Antibody Variants Against Peptidase M15A

The target is peptidase M15A from Bacillota: MNNIQISKNFKLKEFQCGDGGYQVRLDSQVLKKLQELREQTGRPVLINSGYRTPSYNQQVGGSPRSQHLLGKAADIMVPGMELESLARVAEGIGFGGIGIYRTFIHVDVRSEKVRWKG

The starting antibody Fv, numbered sequentially along each chain, is: VH: EVQLQQSGPGLVKPSQTLSLTCAISGDSVSTGGMAWNWIRQSPSRGLEWLGRTVYKLKWQNDYAVSVKSRITINPDTSKNQFSLQLNSVTPEDTAVYYCARETPESGIDGGNHALGVWGQGTMVTVSS VL: QAVVTQPASVSGSPGQSITISCTGTSSNIGEYYQVSWYQQHPGKAPKLIIYENKYRASGISYRFSGSKSGNTASLTISGLQAEDEANYYCSSYDGEISFGGGTKVTVL

The two are predicted to dock like this:
Amino acid sequence: MNNIQISKNFKLKEFQCGDGGYQVRLDSQVLKKLQELREQTGRPVLINSGYRTPSYNQQVGGSPRSQHLLGKAADIMVPGMELESLARVAEGIGFGGIGIYRTFIHVDVRSEKVRWKG
Amino acid sequence: EVQLQQSGPGLVKPSQTLSLTCAISGDSVSTGGMAWNWIRQSPSRGLEWLGRTVYKLKWQNDYAVSVKSRITINPDTSKNQFSLQLNSVTPEDTAVYYCARETPESGIDGGNHALGVWGQGTMVTVSS
Amino acid sequence: QAVVTQPASVSGSPGQSITISCTGTSSNIGEYYQVSWYQQHPGKAPKLIIYENKYRASGISYRFSGSKSGNTASLTISGLQAEDEANYYCSSYDGEISFGGGTKVTVL
């Protein structure tokens, strides 16, 4: 389910909630910017987390105001690329929120520029 | 309203284990993603973060490098509290000890590490 | 290990504005780091006043504001009042929470 190509390099299933269900929400600006990021890096972009249901978000310790609840965020990695370098590419693409975690970065399309380390 | 009430002995002999407990009202220690912290304060070292425990699908603990070999933080869901054990204490461990909860109002997944609720503090003296 | 630095003391007269700095490096205060500020009166636990560089904690007066530029965070207290006399601490996170050494604010 959700095995649908939605851009050149992404399927809808990659963004579904990680709770074992099939619920998914995805803002078109997230998809557009992630496709641009894929093209600029020239490397596969792994989606570690996309949409989260409210109950799943609470379980994984997500913010009650998390952009993942709205389908406006993704946690991503690019194998072989340093996280700070990936964050700089995401900055150039214009993601509003960018957080650097131990093994991935968070990107989102909030209107205010926010940067953090997780 | 969330409140943190500390308990434990105020005098500990060198080489013994310091044990403190923080009781929680108005929240649950097992609330997903809510981090429960221990901090201490002394005139010579100021405020020092010691560690935290948080439930994220399972219990996860993070400890300050300076005490990592001697510290344990344990949640107790049945009593709705969490504890600090610091082994092999010396006079350098003399401080006021605080428990604290991170603020839930962050727009940042995984928390912003801002300590929004504090216990009253427990003065612990390590002396013969 | 990097240390965040605060002035030891700052003073002001009632009604004035004062600013407390918290200075570090790109590895602890820079763009990807969040700063919190705490107020501590003698004999009391610290109290969170600013989180995420600039947002006031619940119940905190609008006289308190936070900002960050480069590797320096600032806490500004406007309309200084006698009750603002306290110690103020900044903190940041890079795998551990690190506190500044504190700034004693004296109201003249």
């Amino acid at each position: 389910m959700n095995n649908i190509q939605i851009s050149k390099n992404f399927k809808l299933k990659e963004f579904q909630c990680g709770d074992g269900g099939y619920q998914v929400r995805l803002d078109s600006q997230v998809l557009k910017k992630l496709q641009e990021l894929r093209e600029q890096t020239g490397r596969p972009v792994l989606i570690n987390s996309g949409y989260r249901t409210p109950s799943y978000n609470q379980q994984v310790g997500g913010s009650p105001r998390s952009q993942h609840l709205l389908g406006k965020a993704a946690d991503i990695m690019v194998p072989g690329m340093e996280l700070e370098s990936l964050a700089r590419v995401a900055e150039g693409i214009g993601f509003g929120g960018i957080g650097i975690y131990r093994t991935f970065i968070h990107v989102d399309v909030r209107s205010e520029k926010v940067r953090w380390k997780g | 309203e969330v409140q943190l009430q500390q308990s434990g002995p105020g005098l500990v002999k060198p080489s013994q284990t310091l044990s403190l407990t923080c009781a929680i009202s108005g929240d649950s220690v097992s609330t997903g993603g809510m981090a429960w912290n221990w901090i201490r304060q002394s005139p010579s070292r100021g405020l020092e973060w010691l560690g935290r425990t948080v439930y994220k699908l399972k219990w996860q603990n993070d400890y300050a490098v300076s005490v990592k070999s001697r510290i344990t933080i344990n949640p107790d869901t049945s009593k709705n509290q969490f504890s600090l054990q610091l082994n092999s204490v010396t006079p350098e461990d003399t401080a006021v000890y605080y428990c604290a909860r991170e603020t839930p109002e962050s727009g940042i997944d995984g928390g912003n590490h801002a300590l929004g609720v504090w216990g009253q503090g427990t003065m612990v003296t390590v002396s013969s | 290990q990097a240390v965040v630095t605060q002035p030891a003391s700052v003073s002001g007269s009632p009604g004035q504005s004062i600013t407390i700095s918290c200075t570090g490096t790109s590895s602890n205060i820079g763009e990807y780091y969040q700063v919190s500020w705490y107020q501590q009166h003698p004999g009391k636990a610290p109290k969170l006043i600013i989180y995420e560089n600039k947002y006031r904690a619940s119940g905190i007066s609008y006289r308190f504001s936070g900002s960050k530029s480069g590797n320096t965070a600032s806490l500004t207290i406007s309309g200084l009042q006698a009750e603002d006399e306290a110690n103020y601490y900044c903190s940041s996170y890079d795998g551990e929470i690190s506190f500044g050494g504190g700034t004693k604010v004296t109201v003249l």

All structures here are computer predictions, and every effect on binding is inferred from them rather than measured.

The first candidate combines heavy V54I, I108G and G110P. Heavy Val54 has no steady contact, while in CDR-H3, Ile108 rests against target Trp116 and Gly110 forms a backbone hydrogen bond with target Gly61. The candidate is predicted to bind worse, and the starting antibody remains the working design. The complex cannot be placed reliably, but removing a hydrophobic side chain and stiffening the loop with proline are plausible causes.

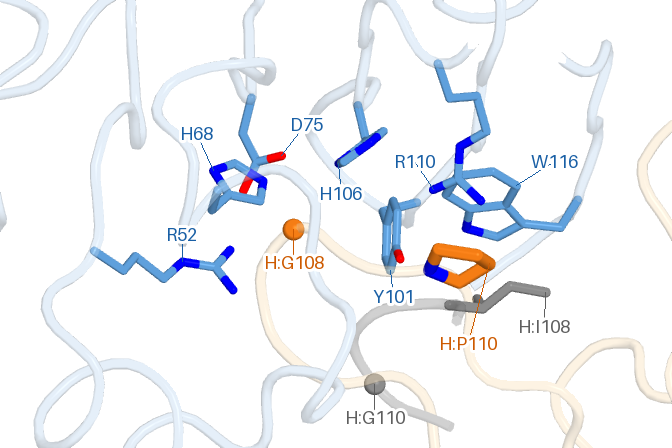
Heavy I108G and G110P, laid onto the earlier pose near target Tyr101 and Trp116, with old side chains gray, new ones orange and target residues blue. These views use one predicted model apiece and draw its polar contacts as dashes; the text follows the consensus of the predictions, so the two can differ.

The next swaps are light E31D and N53D. Light Glu31 forms a salt bridge with target Lys113 and touches Arg115, but lies near the like-charged target Glu91; light Asn53 has no steady partner. Predicted binding is essentially unchanged, so neither swap is kept. Light Asp31 retains the Arg115 contact and sheds both the repulsion and the salt bridge, changes that may cancel.

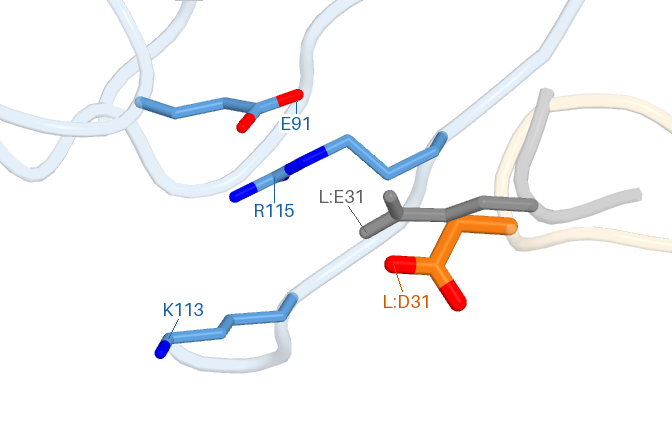
Light E31D beside target Glu91, Lys113 and Arg115.

Heavy G32R, G107K and D109K each introduce a positive charge. Heavy Gly32 grazes target Gln58 and Gly61, and heavy Gly107 hydrogen-bonds through its backbone to target Arg110. Heavy Asp109 pairs with target Arg52 and hydrogen-bonds to Ser63, Ser66, His68 and Tyr101. The modelled interaction gets weaker. Heavy Arg32 reaches target Gln59, but heavy Lys107 finds no partner, and Lys109 exchanges the whole polar network for contact with target Trp116. Lysines probably suit this arginine-rich surface poorly.

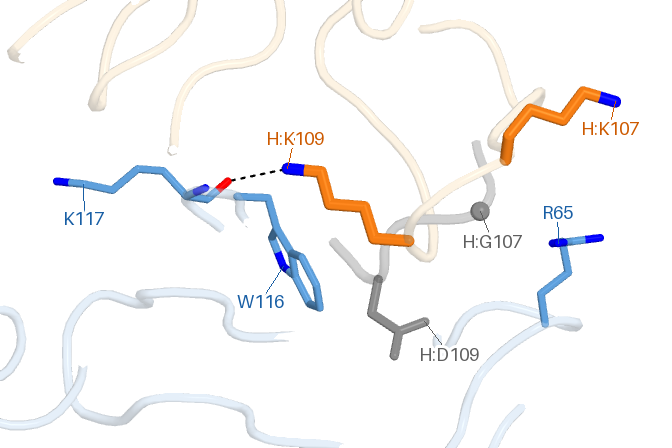
Heavy D109K and G107K near target Arg65, Trp116 and Lys117, with the old binder laid onto the new pose.

Another candidate pairs heavy S106L with light Y32Q. Heavy Ser106 makes a backbone hydrogen bond to target Ser63. Light Tyr32 lies against target Ile98, Ile100, Arg115 and Trp116, and hydrogen-bonds to Glu91 and the Lys117 backbone. The result is a large predicted loss, with no dependable model of the complex. The tyrosine swap is the likelier cause, since glutamine cannot replace a broad aromatic surface against those isoleucines.

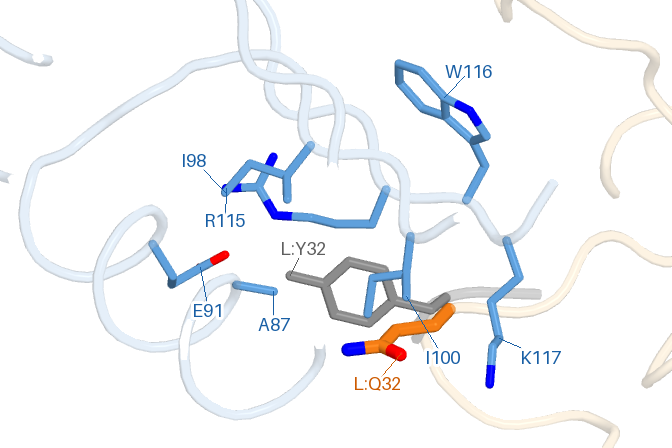
Light Y32Q among target Glu91, Ile98, Ile100 and Trp116.

Heavy G107S comes with light Y33F and Y93L. Heavy Gly107 has its backbone bond to target Arg110, light Tyr33 touches and hydrogen-bonds to target Lys117, and light Tyr93 brushes Lys117 and Gly118. The modelled interaction holds level, and the working design stands. Heavy Ser107 adds contact with target Arg65 and a further bond to Arg110. Losses may offset this: light Phe33 lacks the hydroxyl that bonded to target Lys117, and the CDR-H3 bonds to target His68 and Gly61 disappear.

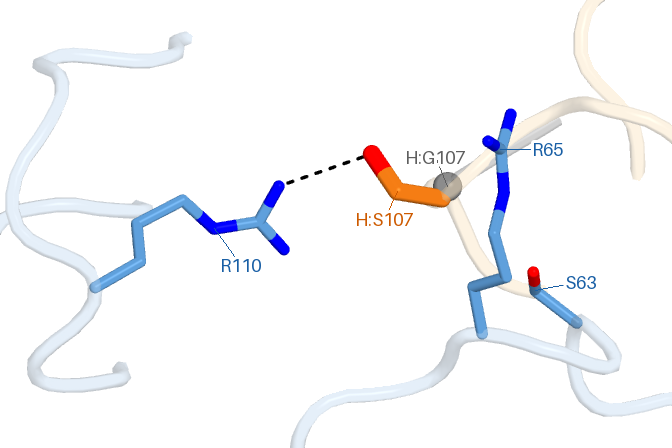
Heavy G107S beside target Ser63, Arg65 and Arg110.

Heavy L57Y and I108M replace side chains that rest on target Gln59 and Trp116, respectively. Predicted binding again stays about the same, and neither is adopted. Heavy Tyr57 meets target Val60, while the flexible heavy Met108 lies along target Arg65 and Arg110 and bonds through its backbone to Ser63. Heavy Asp109 loses target Arg52 but gains Gln67, so the loop appears to trade one set of contacts for another.

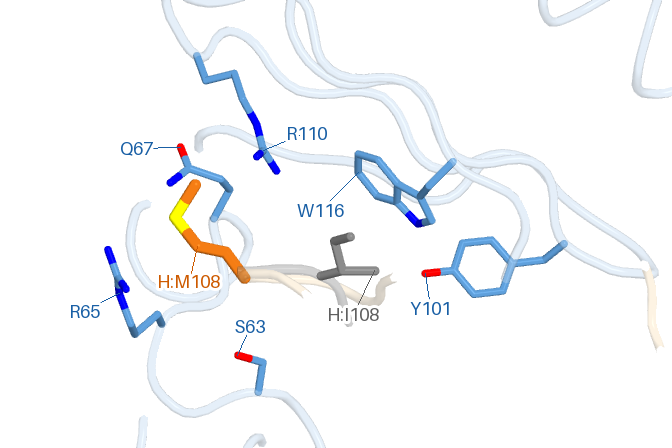
Heavy I108M with target Ser63, Arg65, Arg110 and Trp116.

Heavy S106F and H113N alter the serine whose backbone bonds to target Ser63 and a histidine with no steady contact. There is no clear predicted change, and both are set aside. Heavy Phe106 only skims target Ser63 and Pro64, and heavy Asn113 remains unengaged. Tolerance of a bulky ring at heavy 106 supports blaming the earlier large loss on light Y32Q.

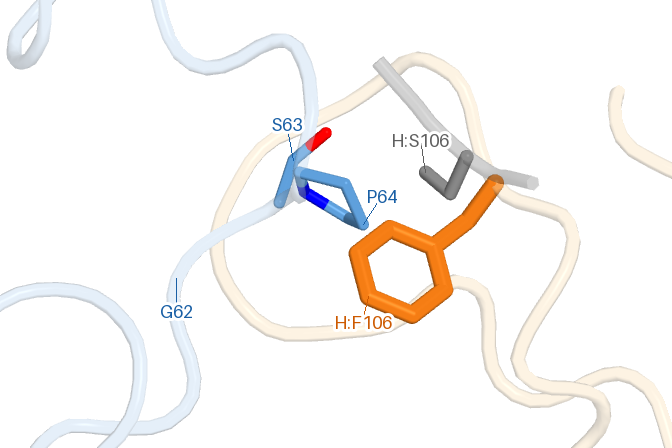
Heavy S106F beside target Gly62, Ser63 and Pro64.

Heavy G32E and I108S change the glycine near target Gln58 and Gly61 and the isoleucine against target Trp116. This candidate is predicted to bind worse. Its placement is too uncertain to read contacts from, although serine offers little surface to a tryptophan, and glutamate may be awkward where only glycine sat before.

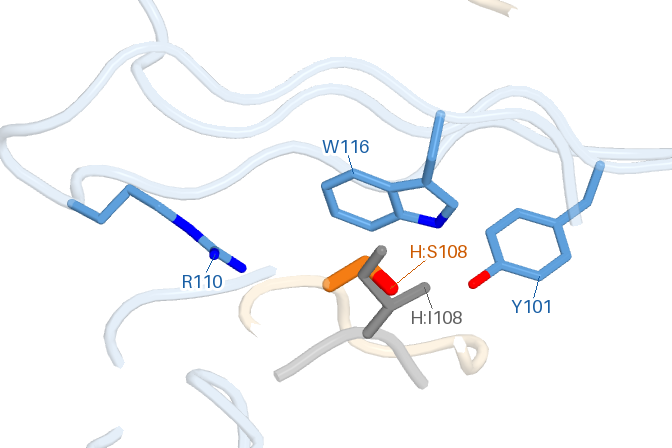
Heavy I108S near target Tyr101, Arg110 and Trp116.

The same positions take different residues in heavy G32A and I108T, joined by light Y93F, whose tyrosine lightly touches target Lys117 and Gly118. Here there is a predicted gain, and all three swaps enter the working design. Heavy Ala32 stays peripheral, heavy Thr108 leaves target Trp116 and makes a backbone bond to Ser63, and light Phe93 settles against target Gly118. Heavy framework Asp62 gains a salt bridge to target Arg102, while heavy Asp109 loses its bridge to target Arg52. The benefit may come from this overall resettling, and no single swap can be credited.

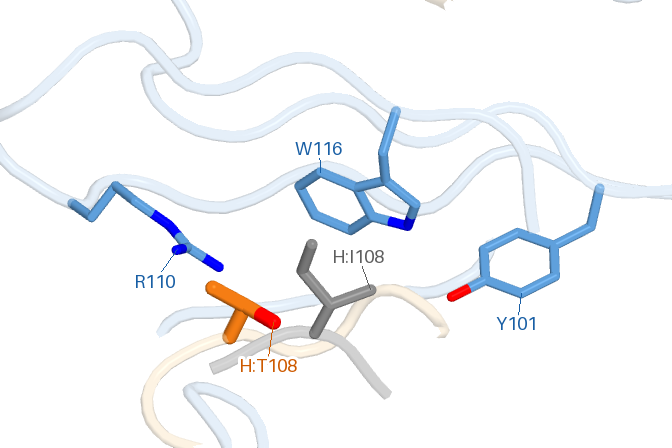
Heavy I108T near target Tyr101, Arg110 and Trp116.

On this background, heavy G107Y is combined with light E31D. Heavy Gly107 now only grazes target Ser63, Arg65 and Arg110, and light Glu31 still bridges to target Lys113 while lying close to Glu91. The modelled interaction gets stronger, and both swaps are carried forward. Heavy Tyr107 lies against target Arg65, a favorable pairing of ring and arginine, and its backbone bonds to Arg110. Heavy Thr108 takes up contact with target Trp116. Unlike before, light Asp31 escapes target Glu91 while keeping the Lys113 salt bridge, so either swap may contribute.

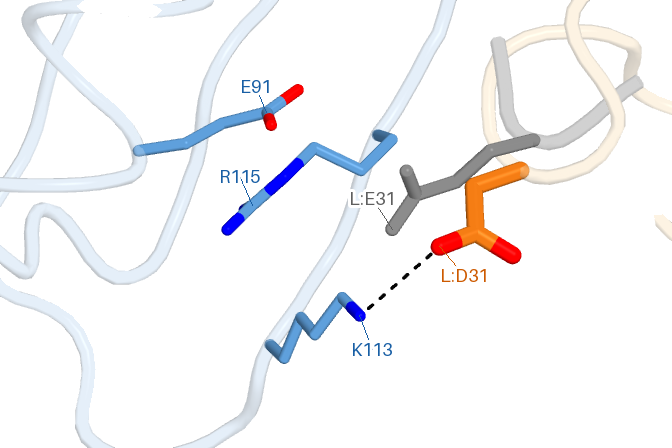
Light E31D with target Glu91, Lys113 and Arg115.

Heavy D109N and G111D move a negative charge along CDR-H3. Heavy Asp109 now hydrogen-bonds to target Ser66, Gln67 and Tyr101 and touches His106 and Trp116, though it lies near target Asp108. Heavy Gly111 makes only glancing contacts, including one with target Tyr101. The outcome is a predicted loss. Both new side chains engage target Tyr101, but the bonds to Ser66 and Gln67 vanish, which may cost more than relieving the repulsion saves.

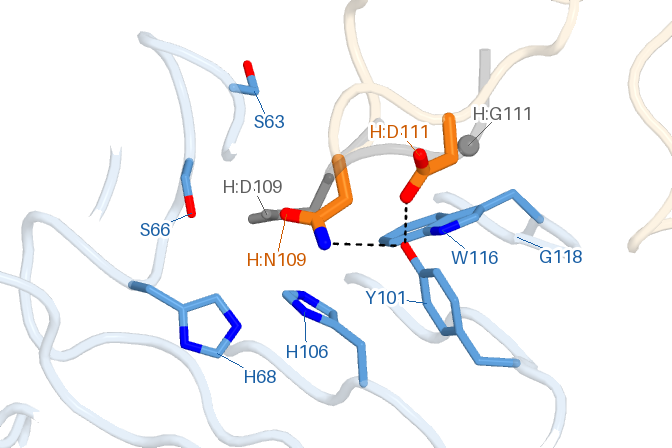
Heavy D109N and G111D among target Ser66, Tyr101, His106 and Trp116.

Heavy G33S and G110D add side chains to two glycines, the first just touching target Gly61 and the second target Ser63 and Tyr101. The candidate is predicted to bind worse. Heavy Ser33 bonds to the target Gly61 backbone and heavy Asp110 meets target Tyr101, but heavy Tyr107 loses target Arg65 and heavy Asp109 loses its backbone bond to Tyr101. The glycines may allow the loop shapes those contacts need.

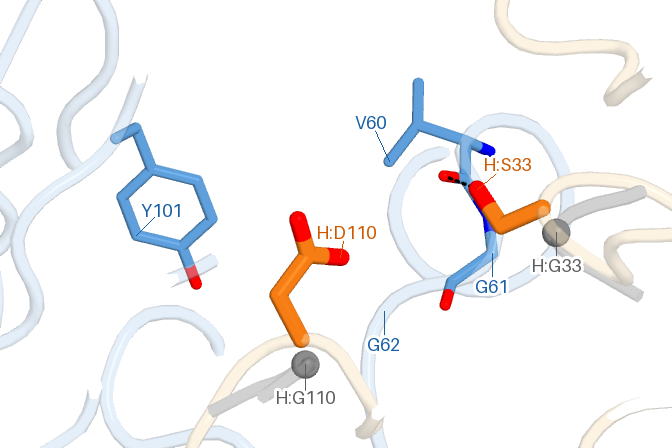
Heavy G110D and G33S near target Gly61 and Tyr101.

Heavy Y107T and T108Y, together with light F93I, replace residues resting on target Arg65, Trp116 and the Lys117–Gly118 terminus, respectively. The modelled interaction weakens. Heavy Tyr108 still touches target Trp116, but heavy Thr107 keeps only the backbone bond to target Arg110, and light Ile93 scarcely reaches target Lys117. Heavy Asp109 regains target Arg52 while leaving Gln67 and His106. Losing the aromatic contacts at heavy 107 and light 93 is a plausible explanation.

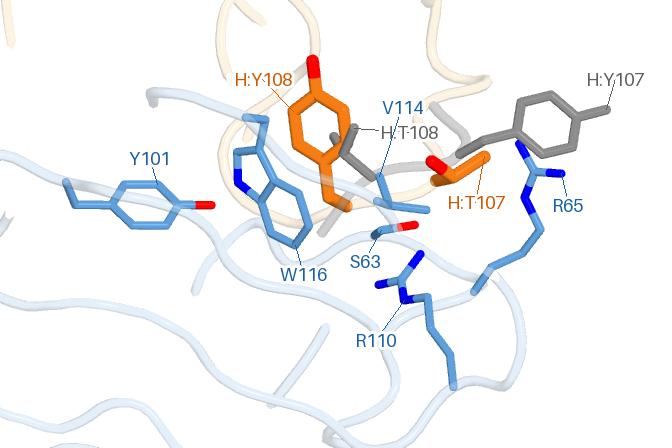
Heavy T108Y and Y107T near target Arg65, Arg110 and Trp116.

Heavy G33P and light D31Y change the glycine bordering target Gly61 and the aspartate paired with target Lys113. This pair brings a predicted loss. Heavy Pro33 presses against target Gly61, and light Tyr31 hydrogen-bonds to target Glu91 and Arg115, but the Lys113 salt bridge is gone. Light Tyr32 also loses its packing against target Glu91, suggesting that the new ring competes with its neighbor.

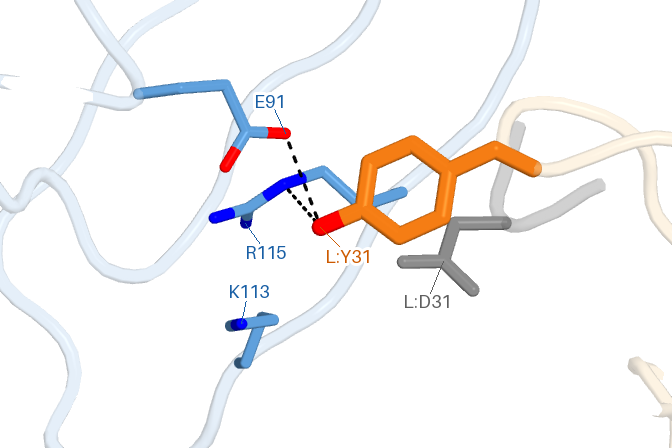
Light D31Y beside target Glu91, Lys113 and Arg115.

The best design overall carries heavy G32A, G107Y and I108T with light E31D and Y93F. It is predicted to bind far better than the starting antibody, with moderate confidence in the modelled interface. Its sequence is: VH: EVQLQQSGPGLVKPSQTLSLTCAISGDSVSTAGMAWNWIRQSPSRGLEWLGRTVYKLKWQNDYAVSVKSRITINPDTSKNQFSLQLNSVTPEDTAVYYCARETPESYTDGGNHALGVWGQGTMVTVSS VL: QAVVTQPASVSGSPGQSITISCTGTSSNIGDYYQVSWYQQHPGKAPKLIIYENKYRASGISYRFSGSKSGNTASLTISGLQAEDEANYYCSSFDGEISFGGGTKVTVL

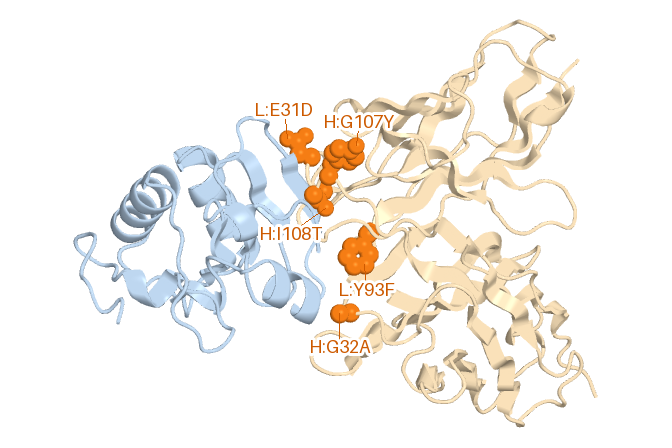
The final complex, with the target pale blue, the binder pale orange and side chains that differ from the start as orange spheres.

Against this target, the predictions favor an interface carried by CDR-H3 and the light-chain loops, although every swap was judged in combination. In the heavy chain, they favor tyrosine at 107 against target Arg65, threonine at 108 beside target Trp116, and aspartate at 109 bonding to target Ser66 and Gln67. In the light chain, they favor tyrosine at 32 against target Ile98, Ile100 and Trp116, a short acid at 31 for target Lys113, and phenylalanine at 93 against the target's terminus. Heavy 32 appears best kept small, and heavy 33 and 110 left as glycine. The changes to avoid are lysines at heavy 107 and 109, glycine or serine at heavy 108, and above all the loss of the ring at light 32.